We start with a 69-residue minibinder and its target, a DinB-like domain-containing protein. The binder lays its second helix across a helical face of the target, with a little help from its first helix and a loop.

Here is the target: MKPLLFLLLFSLPFQASAQTPTKTAPTLRSILLHQLQTTHNQEEWFVPANVAVAGLTAEQAKWTDGKGNHSVGQLATHLVFWDTRNLEKFEGKPLAKFSSNNDETFNAFDAKQWATTVRQLDEVLTAWEKAVESADEKKLEAWAPTIANISTHNAYHIGQIIYVRKEQGSWNPANGVR

And here is the starting design: SMSEEAQELLAQAKRLYAKMKRDAKENGDGLFAQHDEDDLFDIMLQLDVPLAEDAEKTGKVVTAAAVFQ

A model of the two together, with the target as the first chain:
């Protein structure tokens, strides 16, 4: 019986010292913020938005495959629309009227405004990160599934953007996950 | 006690899903059209928003996926 007590004493008190402690324990806020960041400008297991749209010309952004799929420009414009509208709702701002026709969010793309669309995507994702950083805890808990799905939606369409770029030949594989 | 906005979005999501099932059944390969999958995702995300606003008041979190069932 004494050998078991000796083993329990050695195994319990040293577990924490065997690992480098993290800077902070994960919280709901830190998890949601990290997900937004990895879809925005922080590399992880997939390509973030800023890398996905980088170096693309307006002509390449308007290209379609002729099979009814969206262009990169349409996908990026659609993300800007929904991330902006959802952020306005999160912040309690009044919303512009919307027809409930989702096709309009893709077809609002204007190739002459491509550089503006890229800037707006970066800005709205930055604004989302700041909103999650500053939200009170009760509001963050209420919105947590929605904010998680906003990040999933970002990653979903970023994946499509990369496939369109591969299809048209504008994707540099050195920009992919390393 | 869903808002009118949430009820309308849920109805839109259910109509789209019923259409997608009909189209997939009529399609020889049984696949959903990509634009319909994207639209369904977007409608469901839109539905999550008024449910999150309700959760701010009630403290009870309910997702769009839960109410769709």
């Amino acid at each position: 019986m004494k050998p078991l007590l000796f083993l329990l004493l050695f195994s319990l008190p040293f577990q924490a010292s065997a690992q480098t402690p993290t800077k902070t324990a994960p919280t709901l806020r830190s998890i949601l913020l990290h997900q937004l960041q990895t879809t925005h400008n922080q590399e992880e297991w997939f390509v973030p938005a800023n890398v996905a749209v980088a170096g693309l010309t307006a002509e390449q952004a308007k290209w379609t495959d002729g099979k009814g799929n969206h262009s990169v420009g349409q996908l990026a414009t659609h993300l800007v629309f929904w991330d902006t509208r959802n952020l306005e709702k999160f912040e309690g701002k009044p919303l512009a009227k919307f027809s409930s026709n989702n096709d309009e969010t893709f077809n609002a793309f204007d190739a002459k405004q491509w550089a503006t669309t890229v800037r707006q995507l970066d800005e709205v994702l930055t604004a989302w990160e700041k909103a999650v950083e500053s939200a009170d805890e009760k509001k963050l808990e209420a919105w947590a599934p929605t904010i998680a799905n906003i990040s999933t939606h970002n990653a979903y369409h970023i994946g499509q953007i990369i496939y369109v770029r591969k299809e048209q030949g504008s994707w540099n594989p050195a920009n992919g996950v390393r | 006690s869903m808002s009118e906005e949430a009820q309308e979005l849920l109805a839109q999501a259910k109509r789209l899903y019923a259409k997608m099932k009909r189209d997939a059944k009529e399609n020889g390969d049984g696949l959903f059209a990509q634009h319909d999958e994207d639209d369904l995702f977007d409608i469901m995300l839109q539905l999550d928003v008024p449910l999150a606003e309700d959760a701010e008041k009630t403290g009870k979190v309910v997702t769009a996926a839960a109410v769709f069932q």

Early in that second helix, the binder's Q34, D38, D39 and D42 form hydrogen bonds with the target. In the middle, its F41 and L45 rest against the target's H153, and farther along, its V49, A52 and E56 gather around the target's W143.

Every structure and every effect on binding here is a computed prediction, not a measurement. Each round mutates the best design so far, which we call the parent sequence.

## Round 1: Q12A and D29N

We assess Q12A with D29N, and the binder is predicted to outperform the parent sequence. Q12, in the first helix, only grazes the target's S100, and alanine makes no lasting contact. Loop position 29 has no steady partner before or after. The contacts don't explain the gain, and both mutations carry forward.

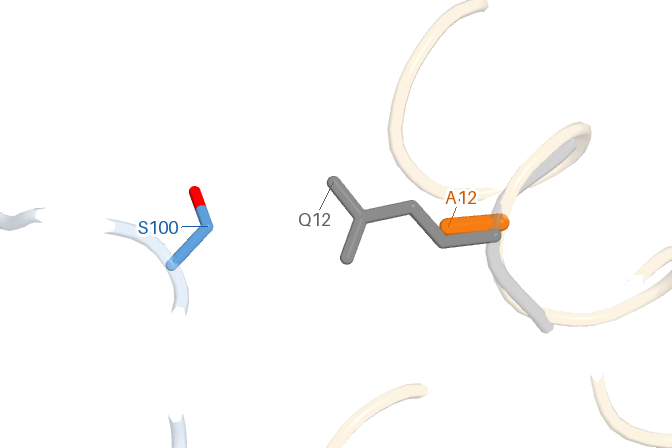
Q12A near the target's S100, with the old side chain gray, the new one orange and target residues blue. Only one of the repeated predictions is pictured each time, with dashes for its possible hydrogen bonds; the text goes by what most predictions agree on, which may be fewer bonds.

## Round 2: A55E

A55E versus the parent sequence: far weaker predicted binding. A55, late in the second helix, sits against the target's A142, and with glutamate the binder cannot be placed reliably. A long, charged side chain probably doesn't fit so close an approach, and alanine stays.

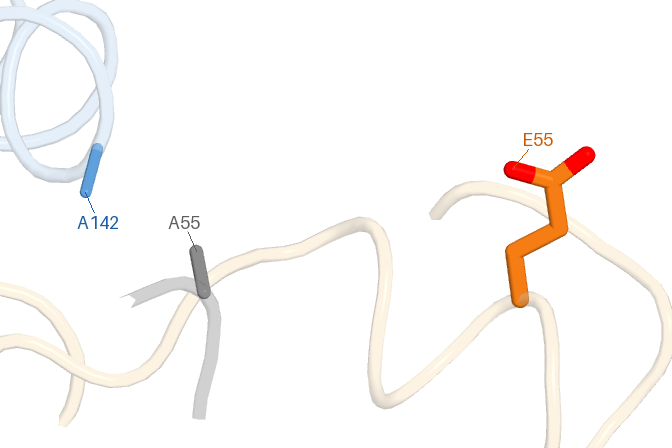
A55E, laid onto the parent's pose, beside the target's A142.

## Round 3: A66E

The change is A66E, and the modelled hold on the target is much looser. Neither residue at this third-helix position touches the target steadily, but elsewhere the binder's E53 loses its salt bridge to the target's K89. The harm may therefore be indirect. We keep A66.

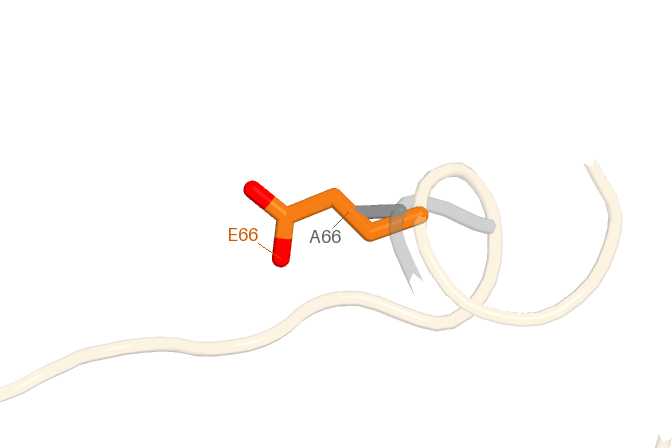
A66E, with no target residue close enough to draw.

## Round 4: Q34L and A55M

In the Q34L and A55M variant, predicted recognition of the target is far poorer than in the parent sequence. No dependable binding mode emerges. Leucine cannot make Q34's hydrogen bond to the target's Y156, and methionine may crowd the target's A142. Either could be responsible, and we drop both.

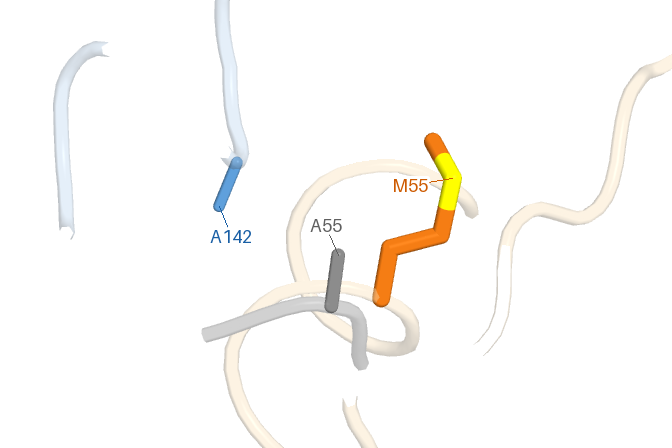
A55M beside the target's A142.

## Round 5: Q46V

With Q46V installed, we expect a far inferior binder. Q46, midway along the second helix, lies against the target's W82, while the valine variant has no settled position. A short, branched side chain may fail to reach that ring, and it suits a helix less well. Glutamine remains.

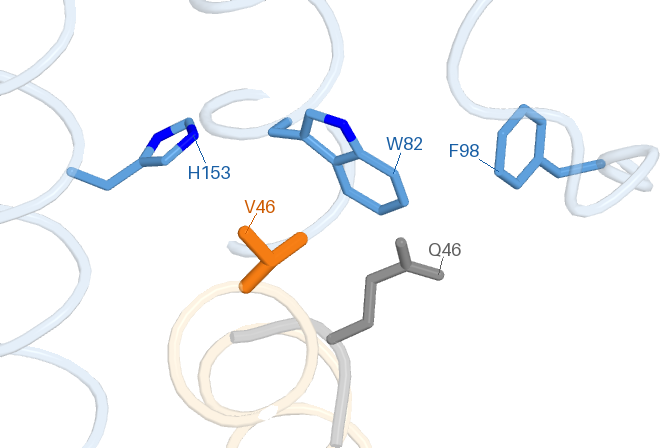
Q46V, laid onto the parent's pose, with the target's W82, F98 and H153.

## Round 6: V62T

If we engineer in V62T, the target is predicted to find the binder a tighter partner. This loop position lies between the binder's V61 and T63, which touch the target's P145. Threonine keeps valine's shape and adds a hydroxyl, but neither engages the target steadily, so the contacts offer no explanation. V62T joins the parent sequence.

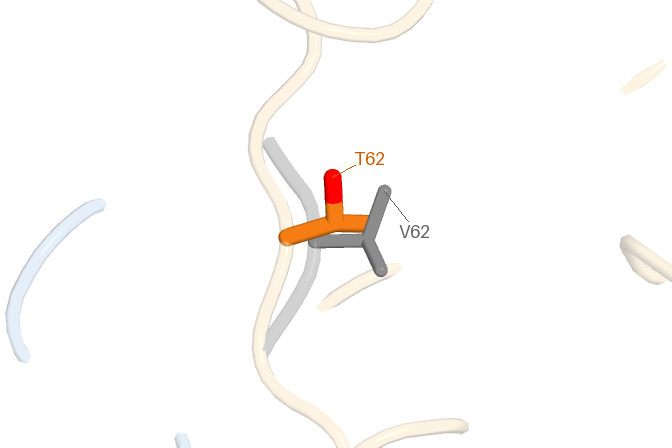
V62T, with no target residue near enough to show.

## Round 7: E37Q and L45F

We assess E37Q with L45F, and the binder is predicted to underperform the parent sequence by a wide margin. Position 37 just brushes the target's Y156 either way. L45 nestles against the target's N149, I150 and H153, and phenylalanine keeps those partners while adding W82. The binder's V49 also gains the target's N86.

However, the binder's Q34 and D39 lose their hydrogen bonds to the target's Y156 and N102. The bigger ring may shift the helix, though we can't separate the two mutations. Neither is kept.

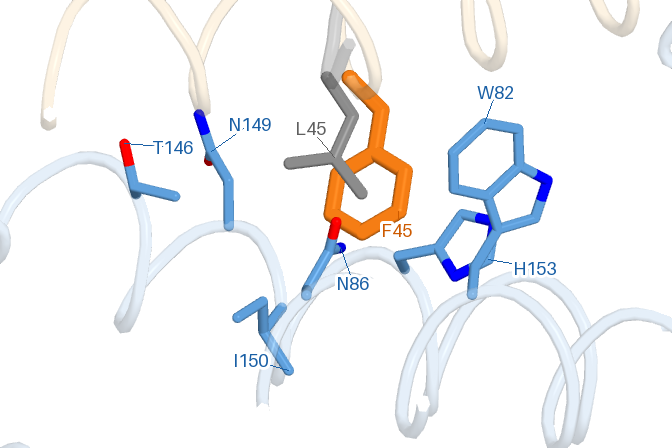
L45F among the target's W82, N149, I150 and H153.

## Round 8: E53K

E53K versus the parent sequence: much weaker computed binding. E53, in the second helix, forms a salt bridge with the target's K89, whereas lysine leans on the target's W143. Reversing the charge probably costs an attraction that this contact can't replace, so we retain glutamate.

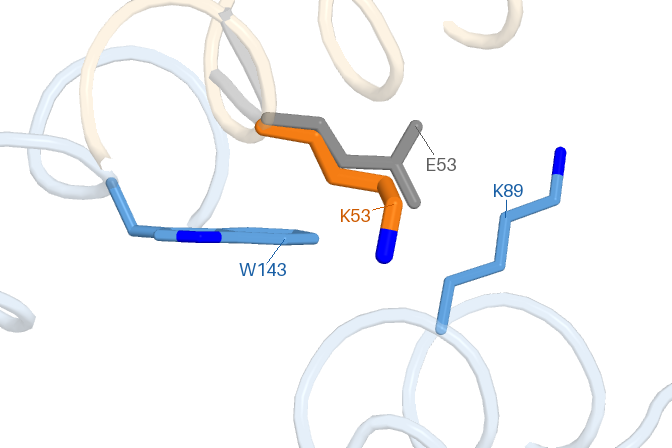
E53K with the target's K89 and W143.

## Round 9: H35I

The change is H35I, and the predicted hold is far looser. In the parent sequence, H35, early in the second helix, hydrogen-bonds to the target's D103. With isoleucine, the binder's placement becomes uncertain, plausibly because a hydrocarbon side chain offers that carboxylate no partner. We discard it.

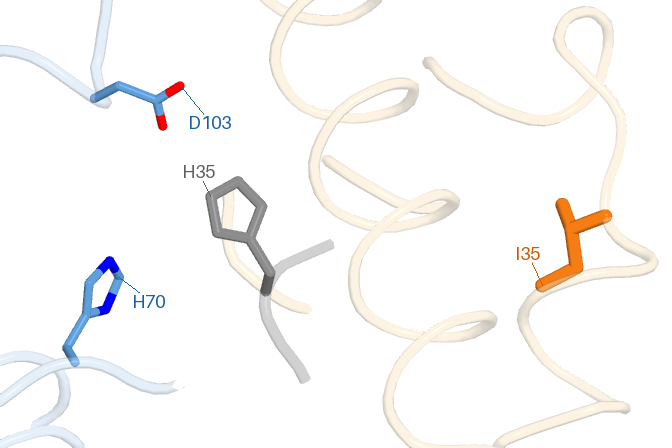
H35I, laid onto the parent's pose, near the target's H70 and D103.

## Round 10: D38I and A52E

In the D38I and A52E variant, modelled recognition is much poorer than in the parent sequence. No convincing complex forms. D38 hydrogen-bonds to the target's Y156 and Q160, which isoleucine's side chain cannot do. A52 tucks against the target's W143, where glutamate may be too large and too polar. Either could explain the result, and both are set aside.

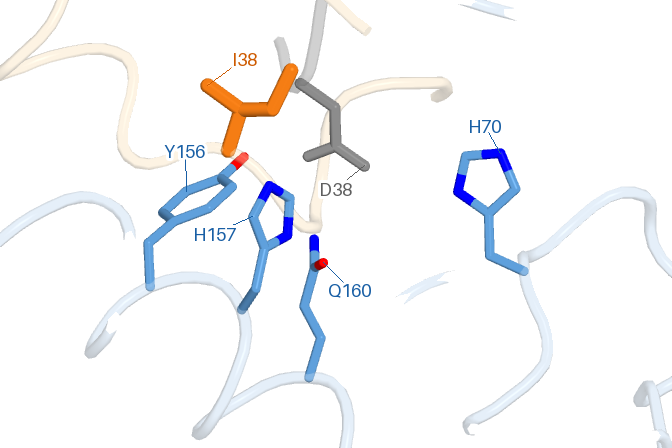
D38I, laid onto the parent's pose, with the target's H70, Y156, H157 and Q160.

## Round 11: E5W and F41S

With E5W and F41S installed, the prediction is a greatly inferior binder. It finds no clear seat on the target. E5, in the first helix, only skims the target's K89 in this parent, while F41 covers the target's T152, H153 and Y156. Losing that ring seems the likelier cause, although tryptophan may contribute. The parent sequence stands.

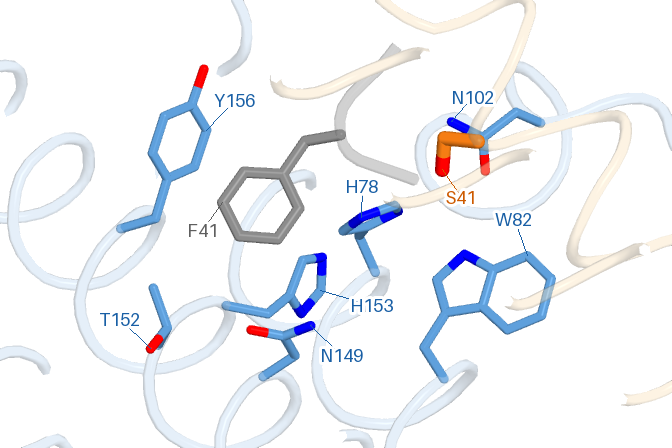
F41S, laid onto the parent's pose, with target residues including T152, H153 and Y156.

## Round 12: F41I and D42H

If we introduce F41I and D42H, the target is expected to find the binder a far looser partner. The modelled arrangement is unreliable. Isoleucine removes F41's flat aromatic surface, and histidine replaces a carboxylate that hydrogen-bonds to the target's H78, N102 and H153. That polar cluster probably suits a compact acid, but the two effects are entangled. We take neither mutation.

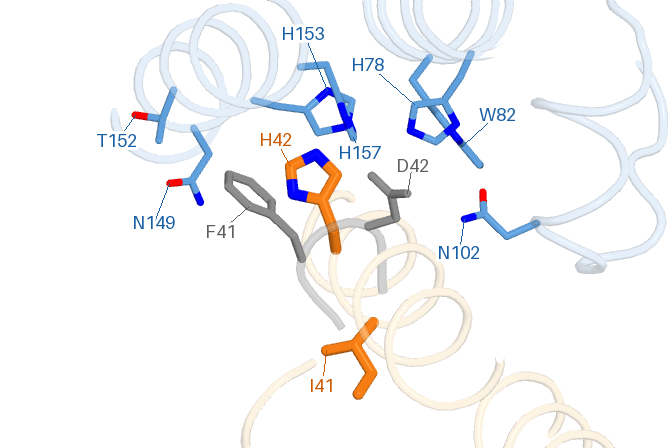
F41I and D42H with target residues including H78, N102, T152 and H153.

## Round 13: A55V

We assess A55V, and the binder is predicted to fall far short of the parent sequence. Like glutamate, valine opposite the target's A142 leaves the binder without a trustworthy placement. Valine is uncharged, so bulk looks like the common problem, which also fits the methionine variant. Alanine stays again.

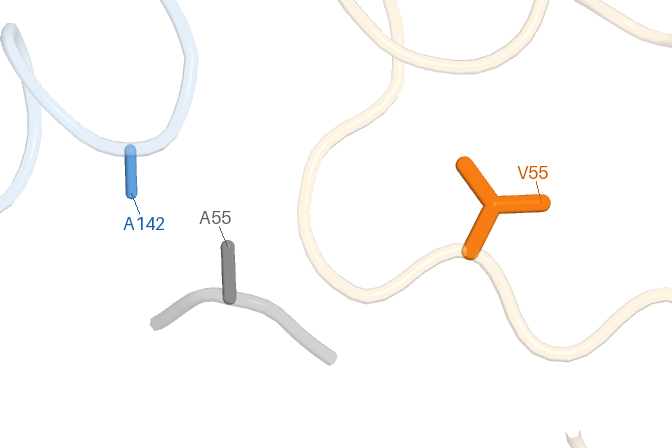
A55V, laid onto the parent's pose, beside the target's A142.

## Round 14: V49K

V49K versus the parent sequence: far weaker in the prediction. V49 fits against the target's K89 and W143, and the lysine variant has no well-defined complex. It probably spoils that nonpolar fit and brings two positive charges together. We keep valine.

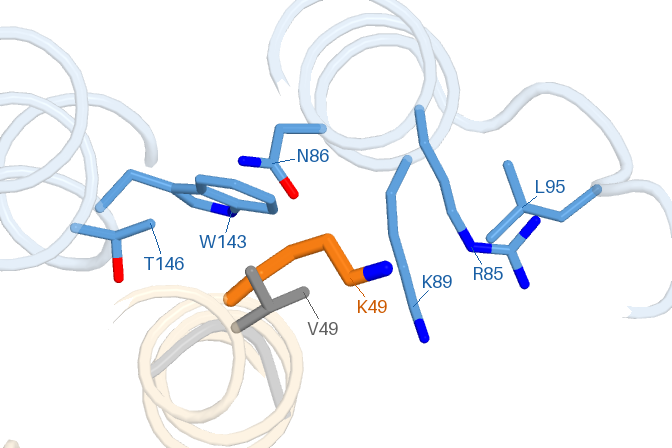
V49K with target residues including R85, N86, K89 and W143.

## Round 15: Q7R and T58E

The changes are Q7R and T58E, and the computed hold is looser. Position 7 is in the first helix and position 58 in the second, and neither has a lasting target contact before or after. The contacts leave this loss unexplained, and we drop the pair.

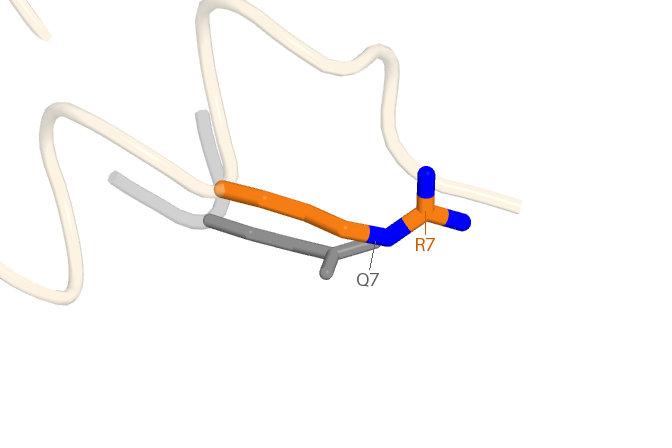
Q7R, with no target residue within drawing range.

## Round 16: D48L

In the D48L variant, predicted recognition is far poorer than in the parent sequence. D48, in the second helix, rests on the target's T146, shares a backbone hydrogen bond with it, and also hydrogen-bonds to the target's N149. With leucine, the binding mode is unresolved, suggesting that this spot needs a polar side chain. Aspartate remains.

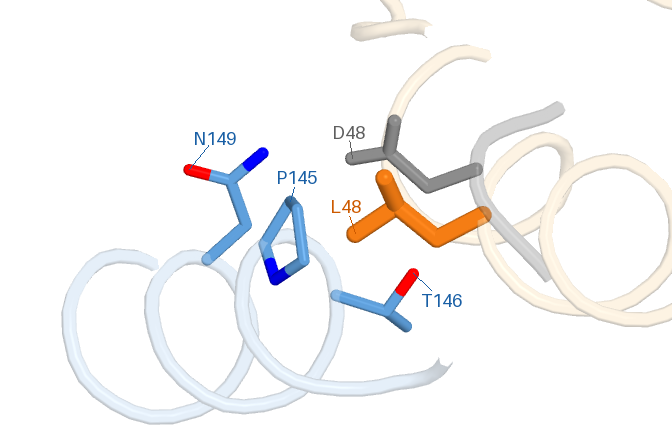
D48L, laid onto the parent's pose, with the target's P145, T146 and N149.

## Round 17: F41I and V49H

With F41I and V49H installed, we expect a much inferior binder. Its position on the target is uncertain. Isoleucine may cover the target's H153 and Y156 less well than phenylalanine, and histidine may fit poorly by the target's K89 and W143. Neither mutation has been tested alone, and neither carries forward.

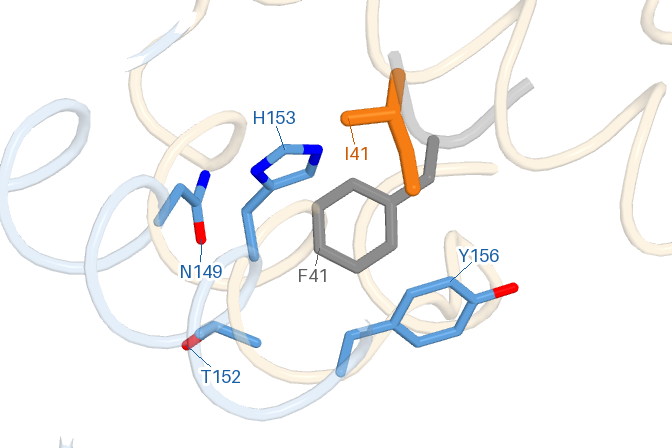
F41I, laid onto the parent's pose, with the target's N149, T152, H153 and Y156.

## Round 18: H35R and P50A

If we engineer in H35R and P50A, the target is predicted to find the binder a tighter partner. Arginine only grazes the target's D103, where histidine makes a hydrogen bond, but unlike isoleucine it offers a complementary charge.

Position 50 has no steady target contact either way, yet the binder's V49 now reaches the target's N86 and T146, and its E53 reaches the target's W143. Removing a proline may let the second helix settle more closely. We can't credit either mutation alone, and we keep both.

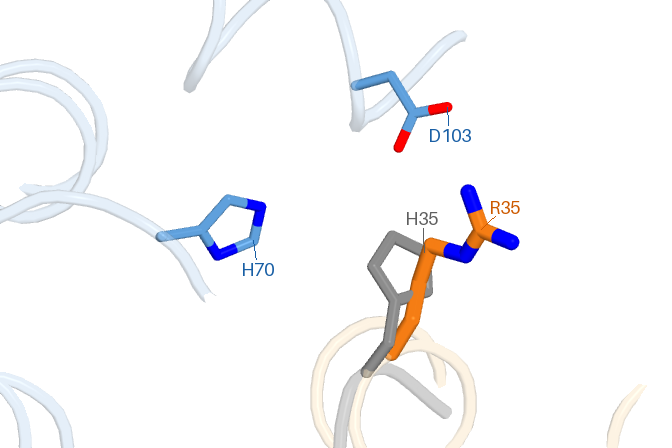
H35R near the target's H70 and D103.

## What this target wants

The best design carries Q12A, D29N, H35R, P50A and V62T. It is predicted to bind far better than the starting design, with a confidently modelled interface.

Here is its sequence: SMSEEAQELLAAAKRLYAKMKRDAKENGNGLFAQRDEDDLFDIMLQLDVALAEDAEKTGKVTTAAAVFQ

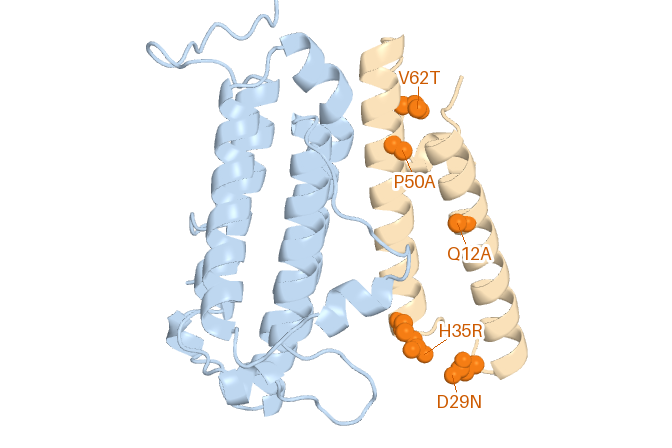
The final complex, with the target pale blue, the binder pale orange and side chains that differ from the start as orange spheres.

The predictions favor a helix that matches the target's chemistry along its length. At one end, they favor hydrogen-bonding side chains: the binder's Q34 and D38 for the target's Y156, its D42 for the target's H78, N102 and H153, and a polar or positive residue at binder position 35. In the middle, they favor the binder's aromatic F41, aliphatic L45, long polar Q46 and short acidic D48. Toward the target's W143 and A142, they favor the binder's compact, nonpolar V49, A52 and A55, with its acidic E53 facing the target's K89. For binder positions 34, 38, 41, 42, 45 and 52, that reading rests on contacts and paired mutations only.

The predictions argue against bulk at binder position 55, positive charge facing the target's K89, and hydrocarbon replacements for hydrogen-bonding side chains. Every predicted gain comes from mutations at the edge of the interface or away from it, so the favored approach is to preserve the central contacts and adjust what surrounds them.